# Minibinder substitutions against an N-acetyltransferase domain-containing protein

The target is an N-acetyltransferase domain-containing protein.

Target sequence: MLLEKPTPILLESRAVVLETDRLVLRQPTLADVKAIAHVVGDKRVAVNLRRVPHPYSLDDAISFVNTVAGTVDTVFLVERERTAIGLVGVSWEDENAPELGYCFGVDHWGKGFATEAARAVIDYAFEEFAIDELLAGARVLNPASRHVLEKCGFQWTGVELHRFLALGSSTPVDRFKLERAVWSSIKNWHNSTRR

Starting binder sequence: FREFLIQLRFASAGKPRNLTEEDKEAIRQIRRELYAVLERFGMTRNELLRYPPPREAVRPLRRLLRRLERILRAAARR

Predicted complex (target, then binder):
Amino acid sequence: MLLEKPTPILLESRAVVLETDRLVLRQPTLADVKAIAHVVGDKRVAVNLRRVPHPYSLDDAISFVNTVAGTVDTVFLVERERTAIGLVGVSWEDENAPELGYCFGVDHWGKGFATEAARAVIDYAFEEFAIDELLAGARVLNPASRHVLEKCGFQWTGVELHRFLALGSSTPVDRFKLERAVWSSIKNWHNSTRR
Amino acid sequence: FREFLIQLRFASAGKPRNLTEEDKEAIRQIRRELYAVLERFGMTRNELLRYPPPREAVRPLRRLLRRLERILRAAARR
Repeated sequence: MLLEKPTPILLESRAVVLETDRLVLRQPTLADVKAIAHVVGDKRVAVNLRRVPHPYSLDDAISFVNTVAGTVDTVFLVERERTAIGLVGVSWEDENAPELGYCFGVDHWGKGFATEAARAVIDYAFEEFAIDELLAGARVLNPASRHVLEKCGFQWTGVELHRFLALGSSTPVDRFKLERAVWSSIKNWHNSTRR
Repeated sequence: FREFLIQLRFASAGKPRNLTEEDKEAIRQIRRELYAVLERFGMTRNELLRYPPPREAVRPLRRLLRRLERILRAAARR
């Protein structure tokens, strides 16, 4: 009798890749940890992320990639012209609805990449997840992130105090929600104007 | 009820098991009804993961659990 442990079958049909006009969004791997640490390890990026320590080590990036692989969270590494420029994803930390998050390396700010990537992930989430809404937040002192959320159709719901690891203190965060009905309306508007 | 909540979270997050658009709408309805039950009895999802619910909540929650199981079983047969 032949006893073999089955080799894990890699099913590429579960690997999700999203493409936009300028960007490729794919799942991060351990091969990406240096690029992740470069993006997230810049202090100007880290202070706007709740759960990112500063300084940010390669071990932090390894832990992040392994944690994402082991949860229901959906995280994409954002590439432009084969260069990793940021991260965008959806996490299930809250009880009611998942939360959109993103960050981009400082050299890639002000070019519309966050809005472009966020729209792709929002569409993916509403198309693939069984959810009625997405949540999001941006530090009050980070108006650029708030503008991205507003461009994506998120509606302001209030302000909360949240502790940020890189700051070592709490800071005001604008809270936002995007309902499925609103997302559907925005998508139909875009389809009819773009042809 | 812990297993129900875990399965509902995985299904909600699109962990694929051949869920149709009709399945996803039914799961959204289960989620809405779950959170209405939780609100009615002053509970959170995290509390239900750790503690049994009040006796009056058991029957509504079990109905939601059975609806989810039917959806997932049908998807597994696909």

All structures and effects on binding are computed, so they are plausible estimates rather than measurements.

## Helix 2 and helix 4

Binder substitution R28→K, in helix 2, comes out far behind the starting design in the prediction. The arginine forms a salt bridge with target D132 and lies against target A130, I131 and R180, despite sharing R180's charge. With lysine, the binder cannot be placed reliably. Positive charge alone therefore seems insufficient, and arginine's reach or broad guanidinium group may matter. The starting design remains the baseline.

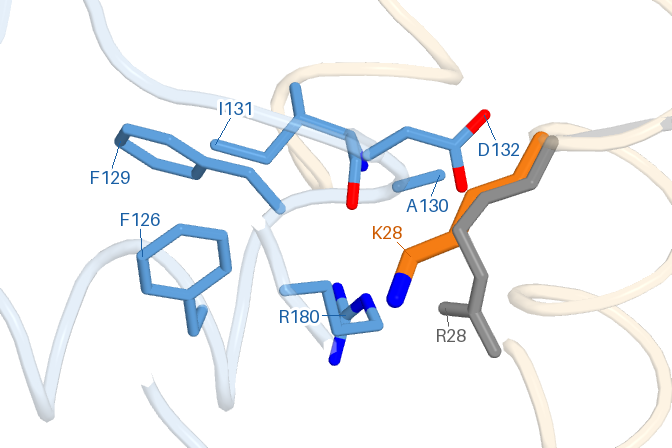
R28→K overlaid on the earlier pose near target A130, I131, D132 and R180, with the old side chain gray, the new one orange and target residues blue. Here and below, any dashes link polar atoms that lie close in one sampled model; the description keeps to bonds found in a majority of the models.

Y35→R, further along helix 2, is computed to be favorable. The tyrosine rests on target N96, whereas the arginine forms a salt bridge with target E133. Binder R45 also gains a hydrogen bond to the backbone of target E95. A cation plausibly suits this acidic surface, and the variant becomes the baseline.

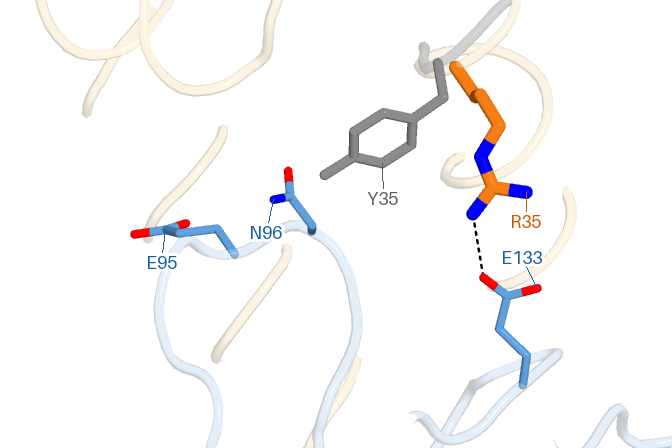
Y35→R with target E95, N96 and E133.

L65→E, in helix 4, leaves the prediction essentially unchanged. Neither side chain keeps a contact with the target, which probably explains why the added charge matters so little. The baseline retains L65.

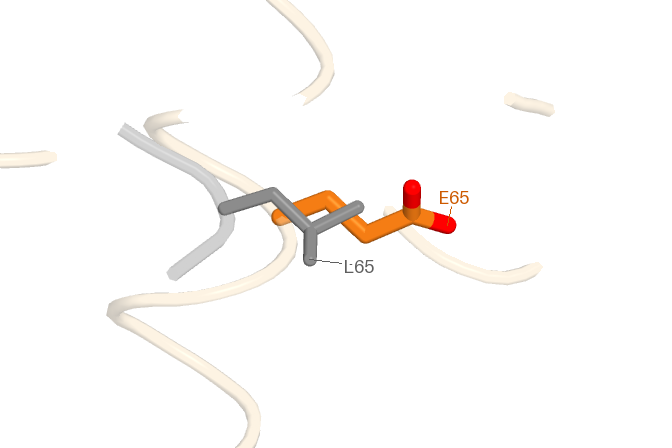
L65→E, with no target residue near enough to show.

R31→N, in helix 2, is computed to be about neutral. In the baseline, the arginine only grazes target W92, N96, A97, P98 and A130, and the shorter asparagine just brushes A130. Binder R45 loses its hydrogen bond to target E95 without evident net cost. Position 31 appears peripheral here, and the substitution is not adopted.

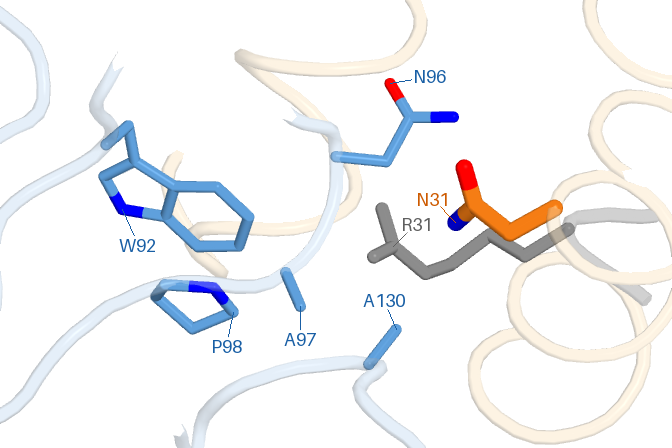
R31→N with target W92, N96, A97, P98 and A130.

## Helix 1, the adjoining loop and the contacts around target A130

The variant F10→R/A13→S/K15→D is expected to be a weaker binder than the baseline. In helix 1, binder F10 lies on target L10, and binder A13 sits against target V72 and W92. The new arginine only skims V72, and the serine keeps W92 alone. In the loop, the aspartate loses the lysine's packing on V72. Poorer coverage of this nonpolar patch may be responsible, but the variant isolates no single cause, and it is set aside.

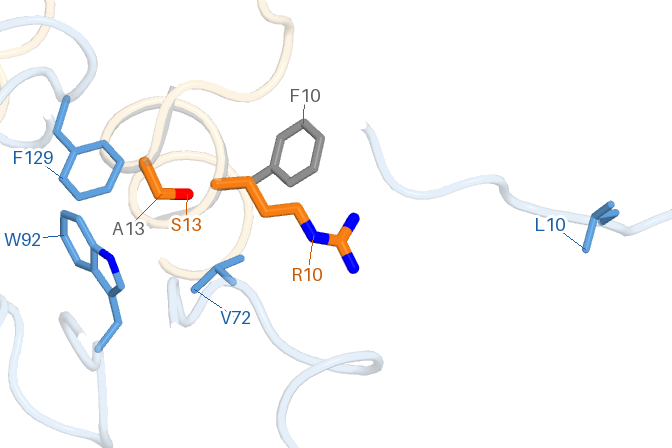
A13→S and F10→R with target L10, V72, W92 and F129.

K24→G/R31→G/R45→H, spanning helices 2 and 3, is computed to be strongly unfavorable. In the baseline, binder K24 hydrogen-bonds to the backbone of target E127 and rests on target A130. Binder R45 engages target E95, while binder R31 makes only glancing contacts. The variant yields no dependable complex. Lost contacts and helix destabilization by glycine could both contribute, and none of the substitutions is kept.

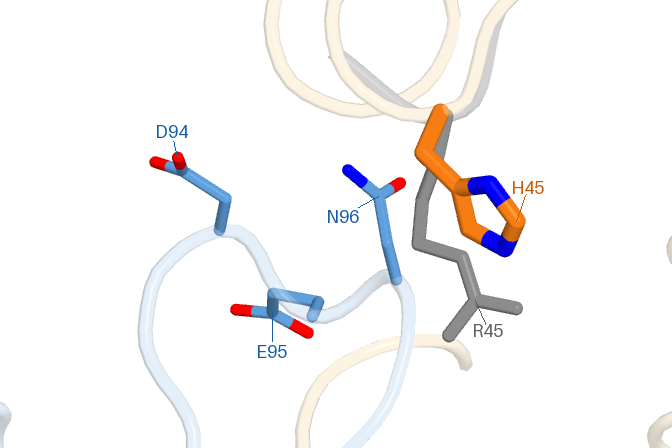
R45→H overlaid on the earlier pose near target D94, E95 and N96.

K24→V alone falls far behind in the prediction. Again the binder has no reliable placement. Valine's side chain cannot donate lysine's hydrogen bond to the backbone of target E127, and its branched shape is less suited to a helix. This suggests that losing K24 also hurts the preceding variant. The lysine stays.

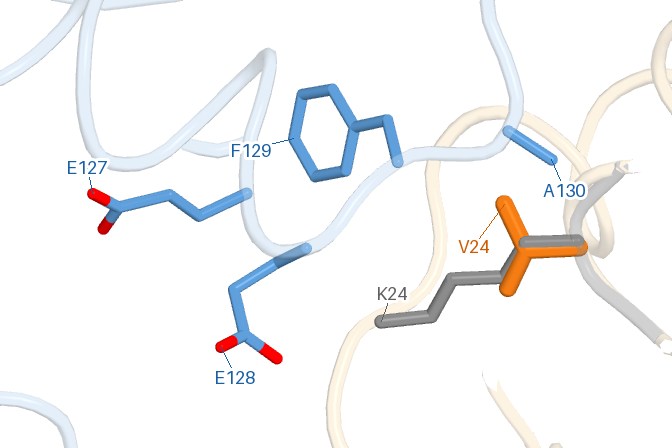
K24→V overlaid on the earlier pose near target E127, E128, F129 and A130.

With G14→D, in the loop after helix 1, the design is expected to be a much weaker binder. The glycine's backbone hydrogen-bonds to target R14, but the variant has no well-defined bound arrangement. The loop may need glycine's conformational freedom, or the carboxylate may be repelled by nearby target E12 and E128. Glycine is retained.

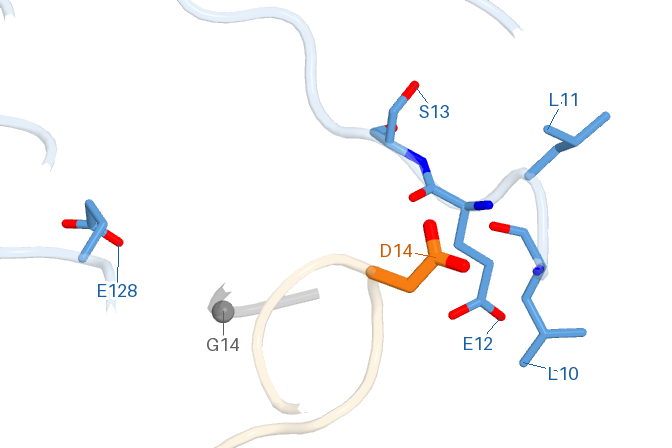
G14→D overlaid on the earlier pose near target L10, L11, E12, S13 and E128.

F10→R on its own comes out level with the baseline in the prediction. Packing at this position moves from target L10 to target V72, while binder K15 loses its contact with V72. Arginine's aliphatic stem may offer enough nonpolar surface here. The earlier F10→R/A13→S/K15→D penalty thus probably arises from the other substitutions or from the combination. The baseline keeps F10.

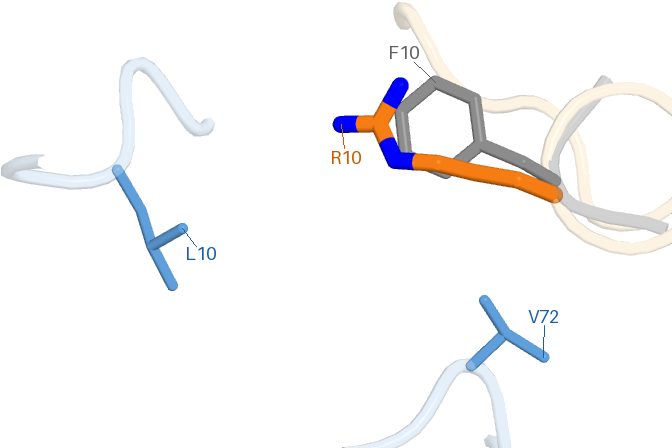
F10→R with target L10 and V72.

S12→V, in helix 1, is computed to be highly unfavorable. Both residues lie against target W92 and share a main-chain hydrogen bond with target A130, so the local contacts do not explain the drop. Elsewhere, binder K24 loses its packing on A130, and binder R45 loses its hydrogen bond to target E95. The bulkier valine may disturb how the helices sit. Serine stays.

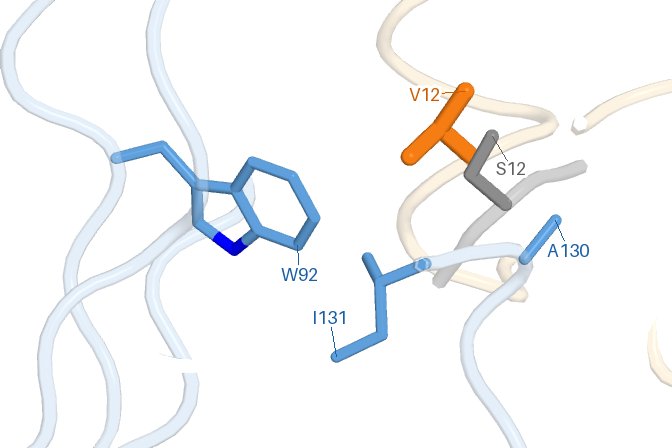
S12→V with target W92, A130 and I131.

## The target's E93–N96 loop and N-terminal segment

R45→Y, in helix 3, comes out ahead in the prediction. The arginine lies against target E95 and hydrogen-bonds to its backbone. The tyrosine covers both E95 and N96 and bonds to E95 through its own backbone. Binder R9 additionally gains packing and a hydrogen bond with target N96, and binder N46 bonds to target E95. The flat ring may seat this loop better for its neighbors. This variant becomes the baseline.

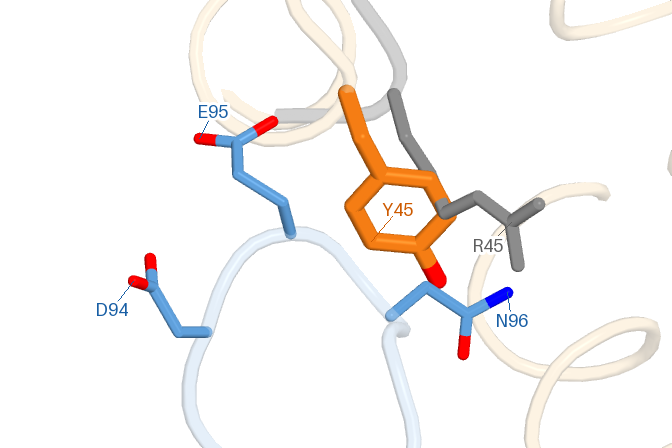
R45→Y with target D94, E95 and N96.

Q7→Y, in helix 1, is expected to give a weaker binder. The glutamine has no persistent target contact, whereas the tyrosine reaches target L3 and P6 and hydrogen-bonds to the L3 backbone. Binder F10 also gains target L11, and binder R17 moves away from the like-charged target R14. However, binder R9 loses its hold on target N96, which may outweigh these gains. The substitution is dropped.

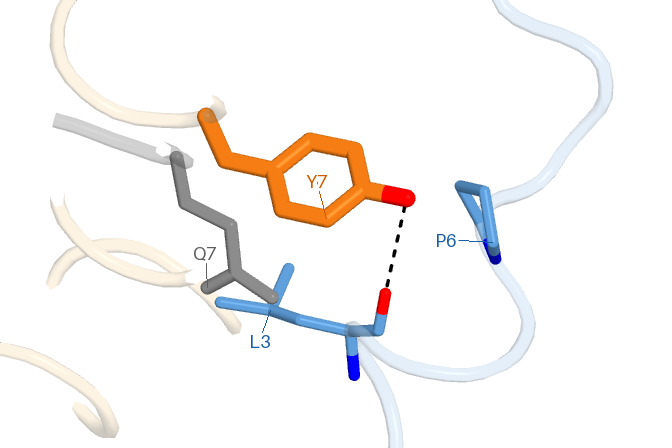
Q7→Y with target L3 and P6.

Q7→D makes no appreciable difference to the prediction. The aspartate only brushes target L3 and P6. Binder R17 again leaves target R14, but binder R9 keeps target N96. The contrast with tyrosine suggests that preserving existing contacts matters more here than reaching the target's N-terminus. Q7 remains in the baseline.

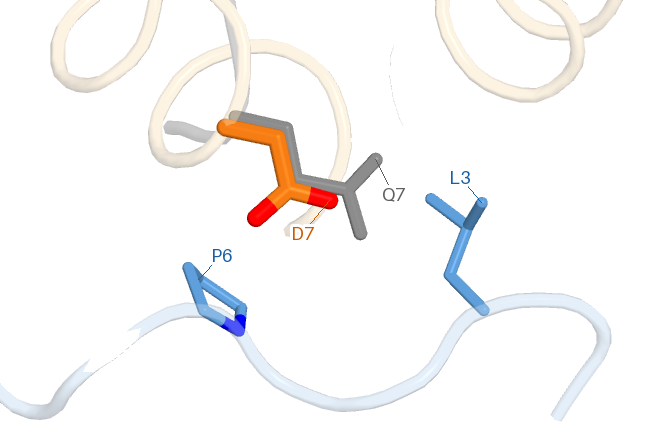
Q7→D with target L3 and P6.

P16→A/R31→N/R35→Y is computed to be favorable. The binder shifts on the target. In its loop, the alanine sits against target I9, whereas the proline only grazes target L10. Binder N31 gives up the arginine's hydrogen bond to the backbone of target N96. Binder Y35, the starting residue restored, trades the salt bridge with target E133 for packing along target D94, E95 and N96 and hydrogen bonds to the D94 and E95 backbones.

Binder R9 meanwhile switches from target N96 to the backbone of target E93, and binder K15 bonds to the backbones of target E12 and D73. Binder R17 also moves clear of target R14. Removing proline may let the loop adjust, and the preference at position 35 may depend on pose and neighbors, but no substitution can be credited alone. All three enter the baseline.

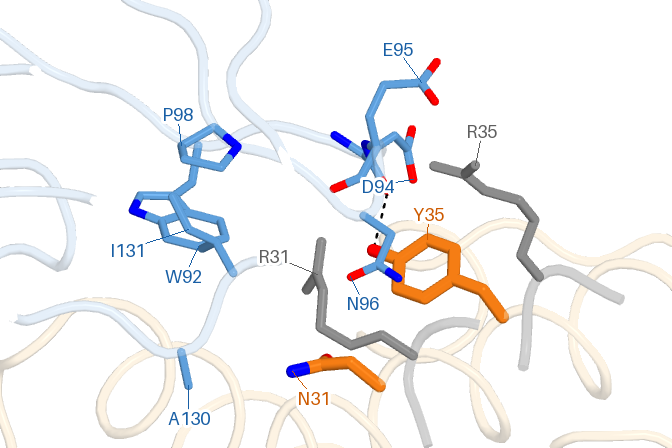
R35→Y and R31→N with target W92, D94, E95, N96 and A130.

Y45→H lands far behind this baseline in the prediction. The tyrosine now lies on target D94 and bonds to it through its own backbone, while histidine keeps no lasting contact. The binder shifts, losing its A16 packing on target I9, its K15 bond to target D73 and its Y35 bond to target D94. The larger ring apparently helps hold the whole arrangement in place, and it is retained.

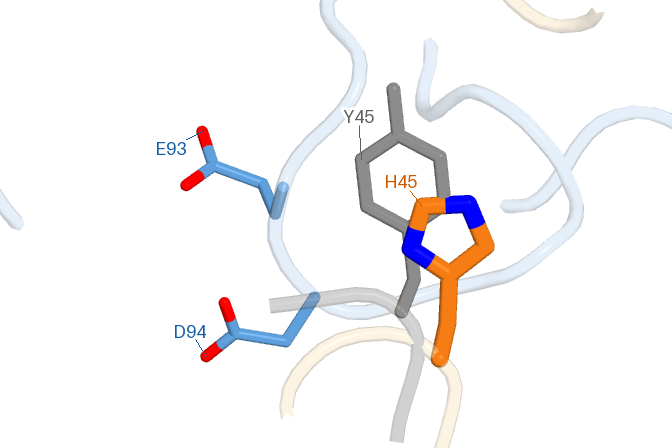
Y45→H with target E93 and D94.

R9→Y, in helix 1, is expected to make a far weaker binder. The arginine lies across target V72 and W92 and hydrogen-bonds to the backbone of target E93. With tyrosine, no trustworthy complex emerges. A rigid, neutral ring probably cannot both follow the nonpolar patch and reach the acidic loop. R9 stays.

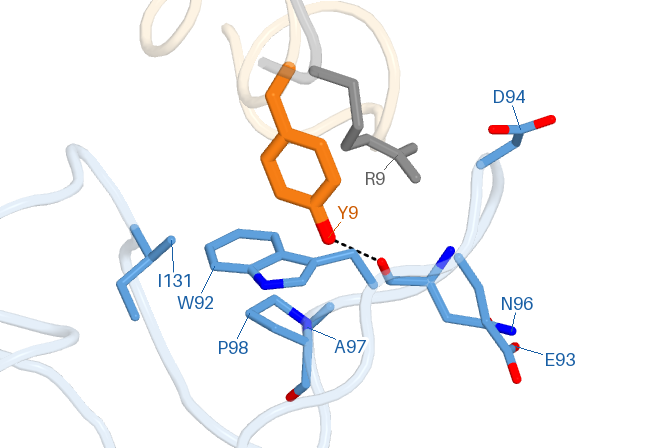
R9→Y overlaid on the earlier pose near target W92, E93, D94 and N96.

## The interface as a whole

The best design differs from the start by P16→A/R31→N/R45→Y, with position 35 back at tyrosine. It comes out far ahead of the start in the prediction, and its interface is modelled with confidence.

Final binder sequence: FREFLIQLRFASAGKARNLTEEDKEAIRQINRELYAVLERFGMTYNELLRYPPPREAVRPLRRLLRRLERILRAAARR

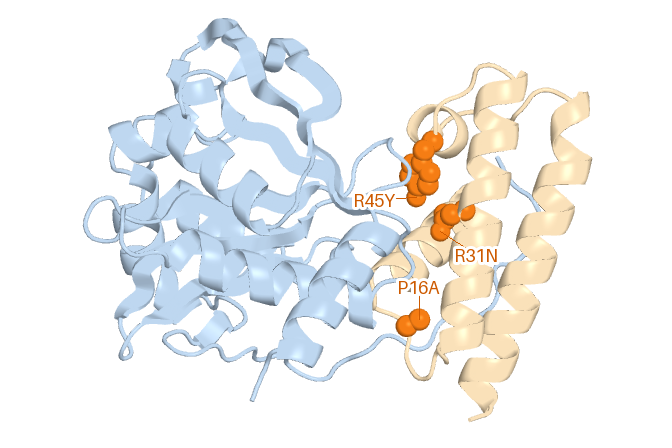
The final complex, with the target pale blue, the binder pale orange and side chains that differ from the start as orange spheres.

The predictions favor a binder with long basic side chains that combine packing with polar bonds: R9 across target V72, W92 and E93, K24 at target E127 and A130, and R28 at target D132. They favor tyrosine at binder position 45 against the target's D94–N96 loop. Position 35 can use arginine to reach target E133, although the best design places tyrosine there, along that same loop. Small residues appear to suit binder positions 12 to 14, and K15 and A16 make useful-looking contacts, though A13, K15 and A16 are tested only in combinations.

Binder positions 10, 31 and 65 tolerate the single substitutions tried. The predictions argue against lysine at 28, valine at 12 or 24, aspartate at 14, histidine at 45, and tyrosine at 7 or 9, even where the replacement preserves charge or adds contacts.